User: An exposed phenylalanine sits in a loop at this site on an ArsD family arsenic metallochaperone from Burkholderiales. What suits the surface around it?

The target is: MARIQIFESARSEAGRNVQNRLEAMAEVARAREQGADIEHYEFASDAPEFLRDAQVKAYIDTAGADALPLVLVDGKQTLAGRYPTRAELARWGGLSIVKVHADSVNCCSGGNCG

The starting 91-residue minibinder is: EPKFVSLRIMWKLVKALEEFLEGKISEKELAEEIEKYGLSSTQKLQVARWFLKFGKRGGAIEKVESFFKNLLSPEEFKKFKEIKEEVKREQ

Here is the predicted structure of the unmutated complex.
């Protein structure tokens, strides 16, 4: 299962599209609930994390913070300049597309099945 | 006009803060870096909030406070102390 790191800013070009950003963050939350290993870092709140990763630091030094989001998958830059889609998050997170579409199949009695 | 510190300036200042906390630059050098940008009092307090959040994570709030006590006017430092208490309360 891959580790996904999403570095983004609410004030970047992409992040200023508030509806799109909110939808992407909801998809991140959904993928995390389904077991994906996703860390989200916001530029103003989490600045130390942006400095810890040499690739993130180099990206911002070169392209500027306005060019966020930047997505790392297992430490490798995989997407830049836009928010990931639900399908991308599922693929990187090792989630089944069928499971995401089909909802949880009822497999247990009235307790939480899963 | 209320003006947010640009993302470019913010990035430069956060890098300078990291160097200061690591002992790579002096308090004077950090102050000079901040003064380069001619920030308003409101903007300086924005920077102070970011530095406090950074310092909270690294256990360095007192070092950040000592720095701003020397940088800010007494009036600005009163507002700084209010911001410090807000940041300490945040989860």
């Amino acid at each position: 299962m891959a580790r996904i790191q999403i570095f983004e800013s609410a004030r970047s070009e992409a992040g200023r599209n508030v509806q799109n950003r909110l939808e992407a963050m909801a998809e991140v939350a959904r993928a995390r609930e389904q077991g994906a290993d996703i860390e989200h870092y916001e530029f103003a709140s989490d600045a130390p994390e942006f400095l810890r990763d040499a690739q993130v630091k180099a990206y911002i030094d070169t392209a500027g913070a306005d060019a966020l989001p930047l997505v790392l998958v297992d430490g490798k830059q995989t997407l830049a300049g836009r928010y990931p889609t639900r399908a991308e998050l599922a693929r990187w997170g090792g989630l089944s597309i069928v499971k995401v579409h089909a909802d949880s199949v009822n497999c247990c009695s009235g307790g939480n099945c899963g | 006009e209320p003006k947010f510190v640009s993302l470019r300036i913010m990035w430069k200042l956060v890098k300078a803060l990291e160097e200061f906390l690591e002992g790579k630059i002096s308090e004077k050098e950090l102050a000079e870096e901040i003064e380069k940008y001619g920030l308003s009092s409101t903007q300086k307090l924005q920077v102070a909030r970011w530095f406090l959040k950074f310092g909270k994570r690294g256990g360095a709030i007192e070092k950040v406070e000592s720095f701003f006590k020397n940088l800010l006017s007494p009036e600005e430092f009163k507002k700084f102390k209010e911001i410090k208490e807000e940041v300490k309360r945040e989860q």

Advisor: The structures and outcomes here are computed predictions, not assay results. Initially, binder Leu7 and Trp11 in helix 1 touch that phenylalanine, target Phe43, while binder Phe54 and Arg57 in helix 3 meet target Pro48. Each design makes replacements in the parent sequence, meaning the best binder so far.

User: What does Met10→Val/Trp50→Val do?

Advisor: It is predicted to boost binding greatly and becomes the parent sequence. In helix 1, Val10 rests against target Phe43, which methionine only grazes. Position 50 in helix 3 skims target Ala44 either way. Binder Lys53 gains a hydrogen bond to target Ser45 and binder Phe54 reaches target Ala47, though binder Val14 leaves target Leu51. Smaller side chains may let the helices settle closer.

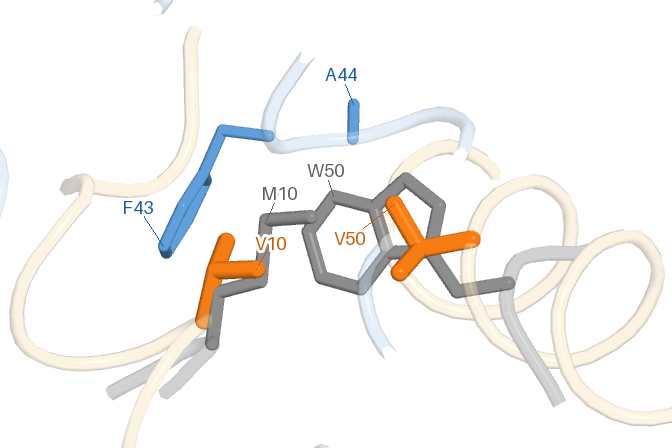
Trp50→Val/Met10→Val near target Phe43 and Ala44, with old side chains gray, new ones orange and target residues blue. The close-ups each come from a single predicted structure, whose polar contacts are dashed; the discussion ignores those that don't recur across predictions.

User: And Leu7→Gly/Arg57→Lys?

Advisor: The modelled interaction gets much weaker, with no reliable placement of the binder. In the parent sequence, Leu7 covers target Arg11, Phe43 and Ala65, and Arg57 forms salt bridges with target Asp46 and Glu49. Glycine plausibly removes that packing and loosens the helix.

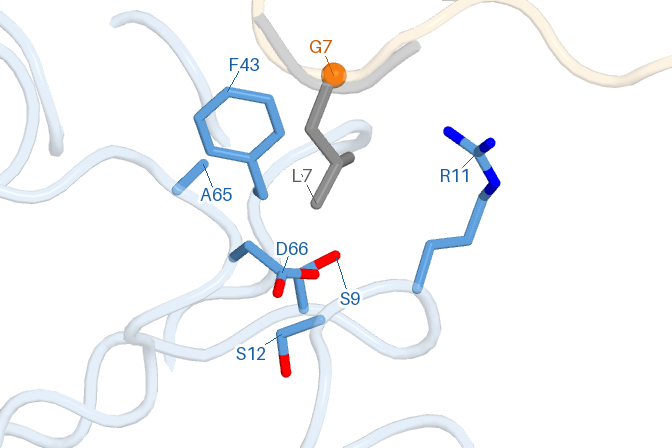
Leu7→Gly, overlaid on the parent pose, near target Arg11, Phe43 and Ala65.

User: What about Phe4→Leu/Glu18→Ile/Arg57→Gln?

Advisor: This is predicted to diminish binding sharply, leaving no trustworthy pose. Before replacement, the binder's loop residue Phe4 touches target Arg11, and its helix 1 residue Glu18 touches target Leu51. Neutral Gln57 cannot keep arginine's salt bridges, which may contribute.

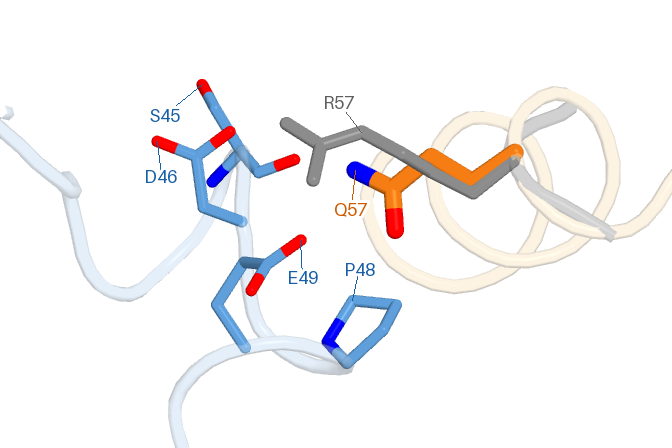
Arg57→Gln, overlaid on the parent pose, near target Asp46, Pro48 and Glu49.

User: How does Glu18→Ser/Arg57→Lys/Gly58→Val fare?

Advisor: The modelled interaction gets stronger, and all three replacements join the parent sequence. Val58 in helix 3 meets target Pro48, where glycine makes no lasting contact. Binder Lys57 keeps the salt bridge to target Asp46 but not Glu49, and Ser18 only brushes target Leu51. Covering the nonpolar proline ring may outweigh those losses.

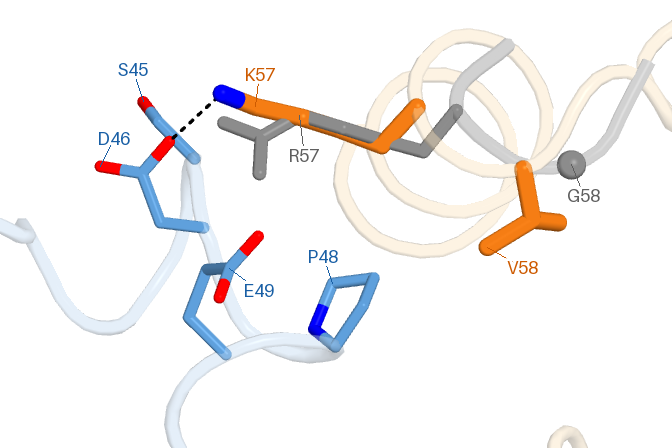
Arg57→Lys/Gly58→Val beside target Asp46, Pro48 and Glu49.

User: What happens with Leu7→Val/Trp11→Gln/Val14→Ile?

Advisor: Predicted binding diminishes greatly, and no dependable complex emerges. The parent's Trp11 lies against target Phe43, Phe50, Leu51, Lys57 and Ile60 and hydrogen-bonds to target Asp61. Glutamine probably cannot fill that largely nonpolar space, though altering Leu7, or Val14 beside target Ala47, could also matter.

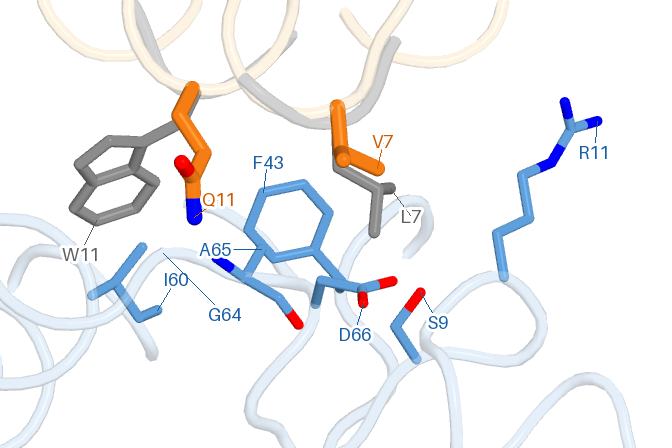
Trp11→Gln/Leu7→Val, overlaid on the parent pose, near target Phe43, Ile60 and Ala65.

User: And Phe4→Leu/Val10→Tyr/Val14→Tyr?

Advisor: Predicted binding is about unchanged, so the parent sequence stays. Leu4 and Tyr10 preserve the contacts with target Arg11 and Phe43. Tyr14 adds packing and a backbone hydrogen bond at target Phe43, but binder Lys53 loses target Ser45. There seems to be room for rings here, without net benefit.

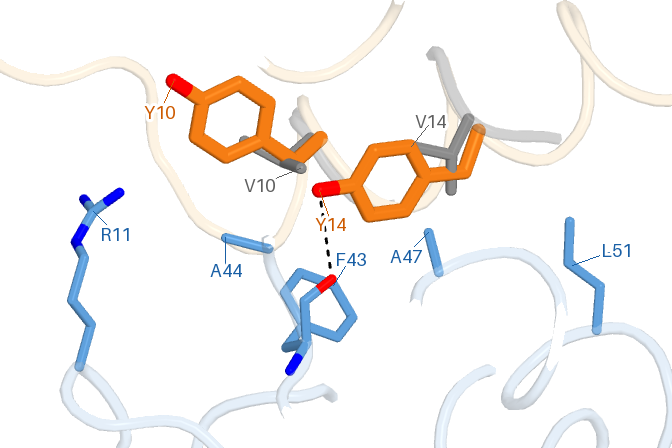
Val14→Tyr/Val10→Tyr beside target Phe43, Ala44 and Ala47.

User: What does Gly38→Lys/Gln46→Asp do?

Advisor: It weakens the modelled interaction. Binder Asp46 gains a salt bridge to target Arg11, while loop position 38 stays off the interface and binder Lys53 loses its hydrogen bond to target Ser45. The contacts give no clear explanation; losing a flexible glycine or putting aspartate in helix 3 might strain the binder.

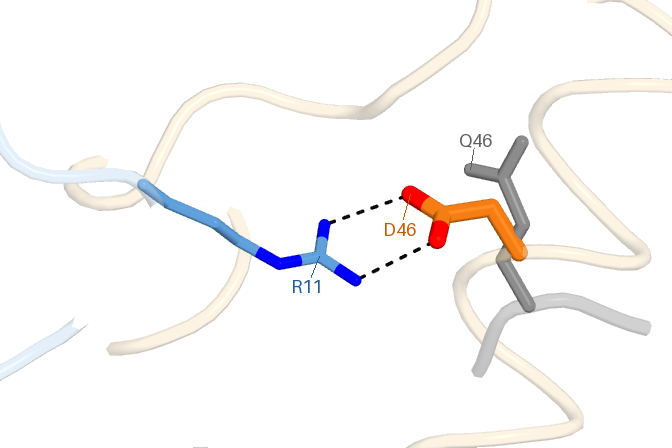
Gln46→Asp beside target Arg11.

User: How about Trp11→Gln/Lys53→Arg/Val58→Gly?

Advisor: Binding is predicted to diminish steeply, and the binder's placement is uncertain. The design removes the tryptophan ring and the valine covering target Pro48, and changes the partner of target Ser45. Both designs carrying Gln11 fare badly, which suggests the ring matters without isolating it.

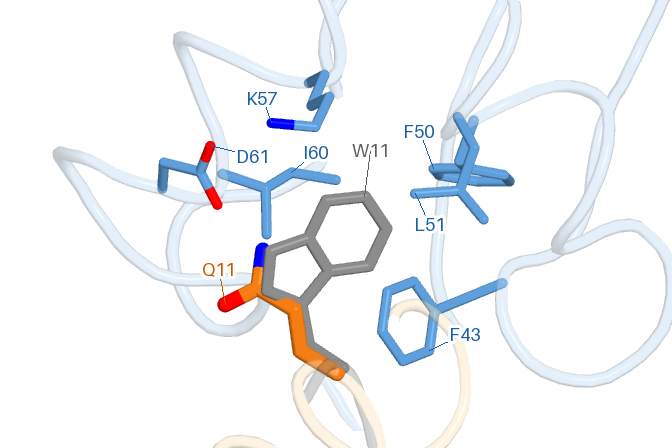
Trp11→Gln, overlaid on the parent pose, near target Phe43, Phe50 and Asp61.

User: What comes of Leu7→Glu/Lys53→Asn/Phe54→Tyr?

Advisor: The modelled interaction gets weaker. Glu7 retains leucine's contacts and hydrogen-bonds to target Ser9, Asn53 bonds to the backbone of target Ala44 instead of to Ser45, and Tyr54 keeps phenylalanine's partners. Partly burying a charge or a hydroxyl may cost more than the new bonds repay.

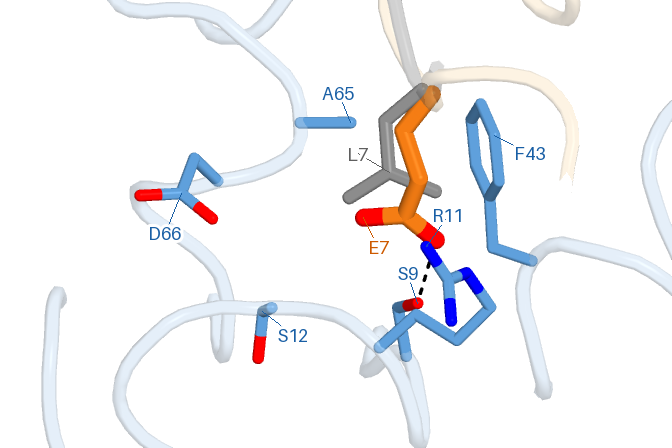
Leu7→Glu beside target Ser9, Arg11 and Phe43.

User: And Leu7→Asn/Lys15→Glu/Lys57→Tyr?

Advisor: These are predicted to diminish binding greatly. Asn7 bonds to target Ser9 but loses target Arg11. In helix 1, Glu15 pairs with target Lys57 but faces the like charge of target Asp61, lysine's former partner. Tyr57 gives up the salt bridge to target Asp46. Poorer matching of both target aspartates is a plausible cause.

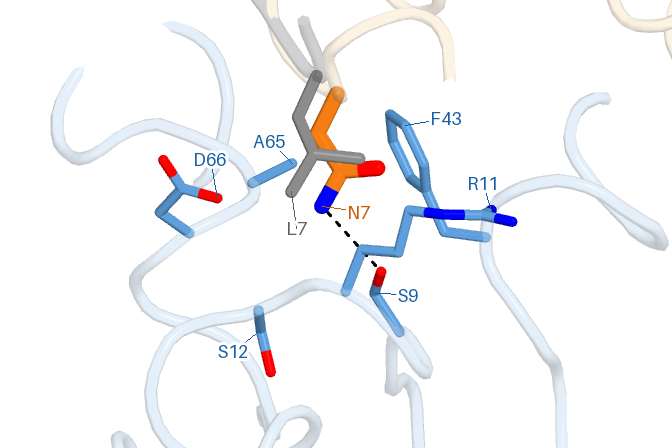
Leu7→Asn beside target Ser9, Phe43 and Ala65.

User: What about Leu7→Gln/Lys12→Ile/Lys53→Tyr?

Advisor: The modelled interaction holds roughly level, and nothing carries forward. Gln7 keeps leucine's packing and hydrogen-bonds to target Ser9 and the backbone of target Arg11, so a long, neutral polar side chain seems acceptable. Position 12 makes no lasting contact, and Tyr53 touches target Ser45 without lysine's hydrogen bond.

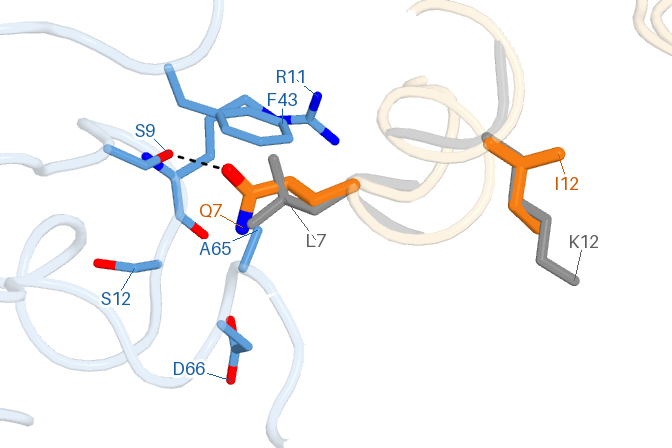
Leu7→Gln/Lys12→Ile with target Ser9, Arg11 and Phe43.

User: And Leu7→Gln/Ser18→Ala/Lys53→Tyr?

Advisor: Again, predicted binding hardly moves. Gln7 and Tyr53 repeat those contacts, and Ala18, like serine, only skims target Leu51. The serine hydroxyl appears dispensable.

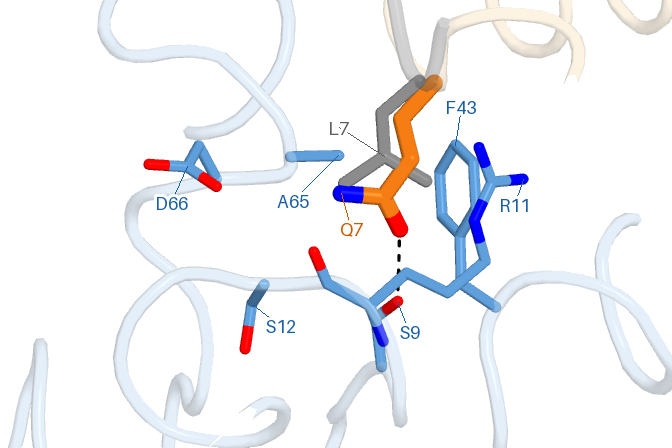
Leu7→Gln beside target Ser9, Arg11 and Ala65.

User: How does Phe4→Tyr/Leu7→Ile/Phe54→Trp fare?

Advisor: The modelled interaction becomes far weaker. All three positions keep their partners, and Ile7 adds target Asp66, but binder Val58 loses target Pro48. Bulkier Trp54 may displace that part of helix 3, although the contacts hardly account for so large a drop.

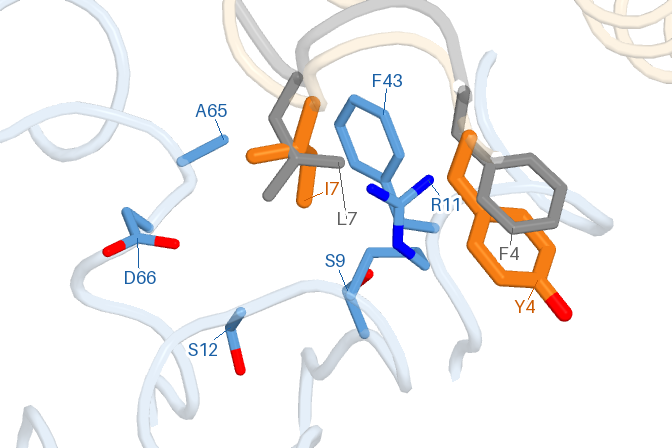
Leu7→Ile/Phe4→Tyr beside target Arg11, Phe43 and Asp66.

User: What does Leu7→Pro/Gln46→Glu do?

Advisor: It is predicted to diminish binding. Pro7 loses leucine's contact with target Phe43, which may be the cost. Glu46 gains a salt bridge to target Arg11, but as with aspartate there, the design gains nothing overall.

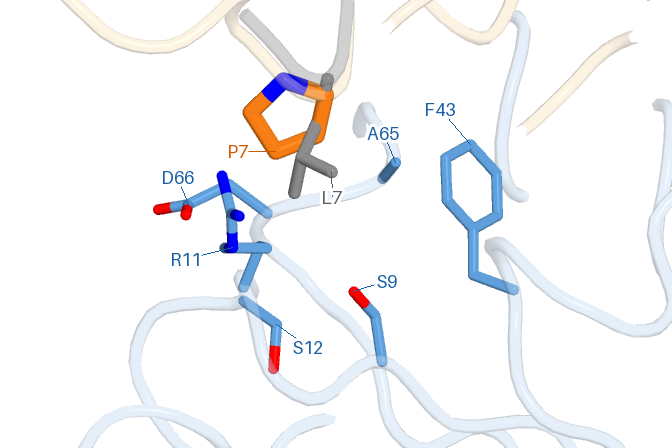
Leu7→Pro beside target Arg11, Phe43 and Ala65.

User: What about Lys15→Arg/Ser18→Tyr/Phe54→Ala?

Advisor: A much weaker interaction is predicted, without a credible bound arrangement. The parent's Phe54 spans target Ala47, Pro48 and Leu51, a nonpolar patch that alanine probably cannot cover. The larger Arg15 and Tyr18 might also crowd target Leu51.

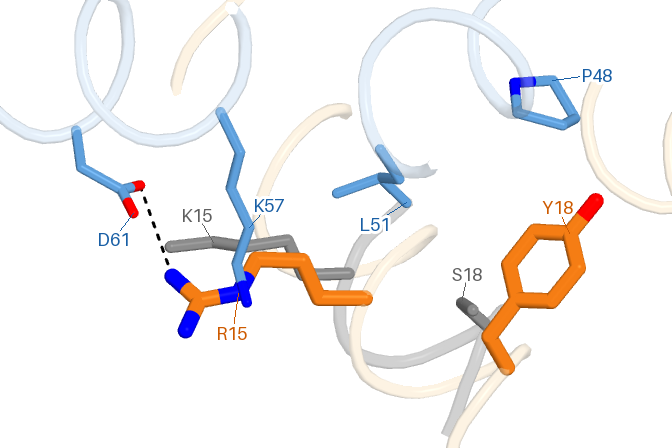
Lys15→Arg/Ser18→Tyr with target Leu51, Lys57 and Asp61.

User: And Leu7→Gln/Val10→Met/Lys12→Pro?

Advisor: Predicted binding diminishes sharply. Met10 still meets target Phe43, but Gln7 now bonds to the backbones of target Ala10 and Ala65, and binder Phe4 slides from target Arg11 to Ser12. Pro12 makes no lasting contact, yet proline lacks the backbone hydrogen a helix needs, so it may distort helix 1.

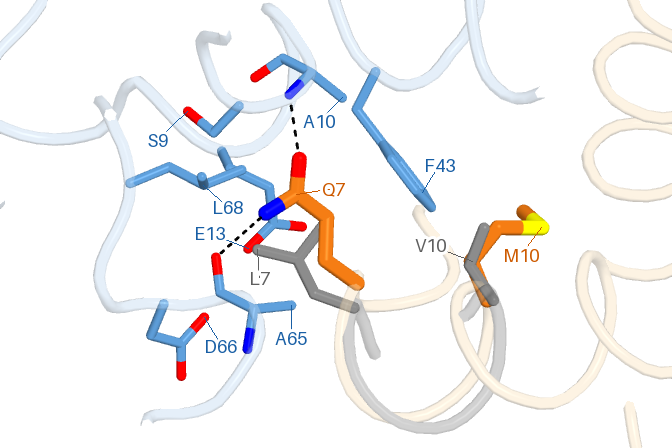
Leu7→Gln/Val10→Met beside target Ala10, Phe43 and Ala65.

User: What happens with Lys53→Phe/Lys63→Glu?

Advisor: The modelled interaction stays much the same. Phe53 leans on target Ser45 without hydrogen-bonding, suggesting that bond is optional, and binder Val50 settles against target Ala44. Position 63, in helix 4, remains off the interface.

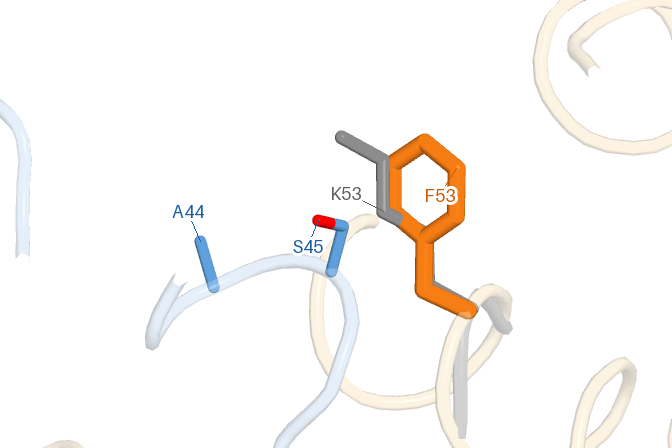
Lys53→Phe beside target Ala44 and Ser45.

User: How about Trp11→Phe/Lys53→Arg?

Advisor: This pair is predicted to diminish binding. Phe11 keeps most of tryptophan's packing but loses target Phe50 and the hydrogen bond to target Asp61, as expected of a smaller ring with no donor. Arg53 only grazes target Ala44 and Ser45.

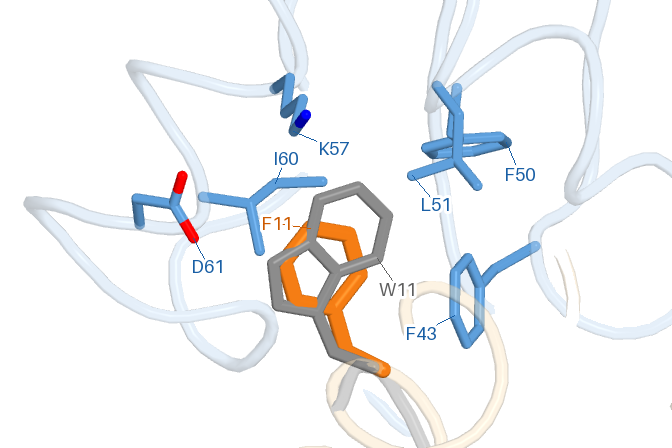
Trp11→Phe beside target Phe43, Phe50 and Asp61.

User: And Val10→Met/Lys53→Arg/Lys63→Glu?

Advisor: Predicted binding is essentially unchanged. Met10 keeps target Phe43, Glu63 stays clear, and Arg53 again only brushes the target. That points to Phe11 as the previous design's liability. Tolerance of Met10 likewise suggests that Trp50→Val matters more in the first design.

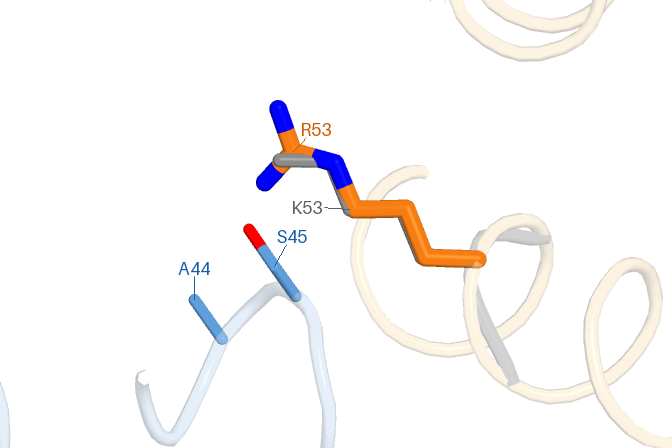
Lys53→Arg beside target Ala44 and Ser45.

User: Which design is best overall?

Advisor: The one carrying Met10→Val/Glu18→Ser/Trp50→Val/Arg57→Lys/Gly58→Val. Its interface is confidently modelled, and its predicted binding is far stronger than the starting binder's.

Its sequence is: EPKFVSLRIVWKLVKALSEFLEGKISEKELAEEIEKYGLSSTQKLQVARVFLKFGKKVGAIEKVESFFKNLLSPEEFKKFKEIKEEVKREQ

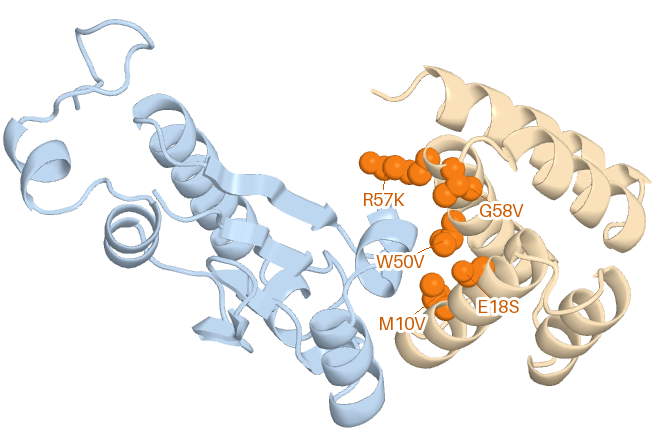
The whole final complex, with the target pale blue, the binder pale orange and side chains differing from the start as orange spheres.

User: What does this target want from a binder?

Advisor: The predictions favor a nonpolar center flanked by positive charges, though each position's role is inferred from combined replacements. On helix 1, they favor tryptophan at 11, filling the hollow beside target Phe43 and bonding to target Asp61, with leucine or glutamine at 7. On helix 3, they favor phenylalanine at 54 and valine at 58 over target Pro48, and a compact residue such as valine at 50. Binder lysines at 15 and 57 complement target Asp61 and Asp46, while binder positions 10, 53 and 63 tolerate variety.

The predictions argue against smaller side chains at 11, resizing the ring at 54, short or charged residues at 7, dropping the flanking positive charges, and proline in the middle of helix 1. They give little reason to trade existing packing for an extra hydrogen bond or salt bridge.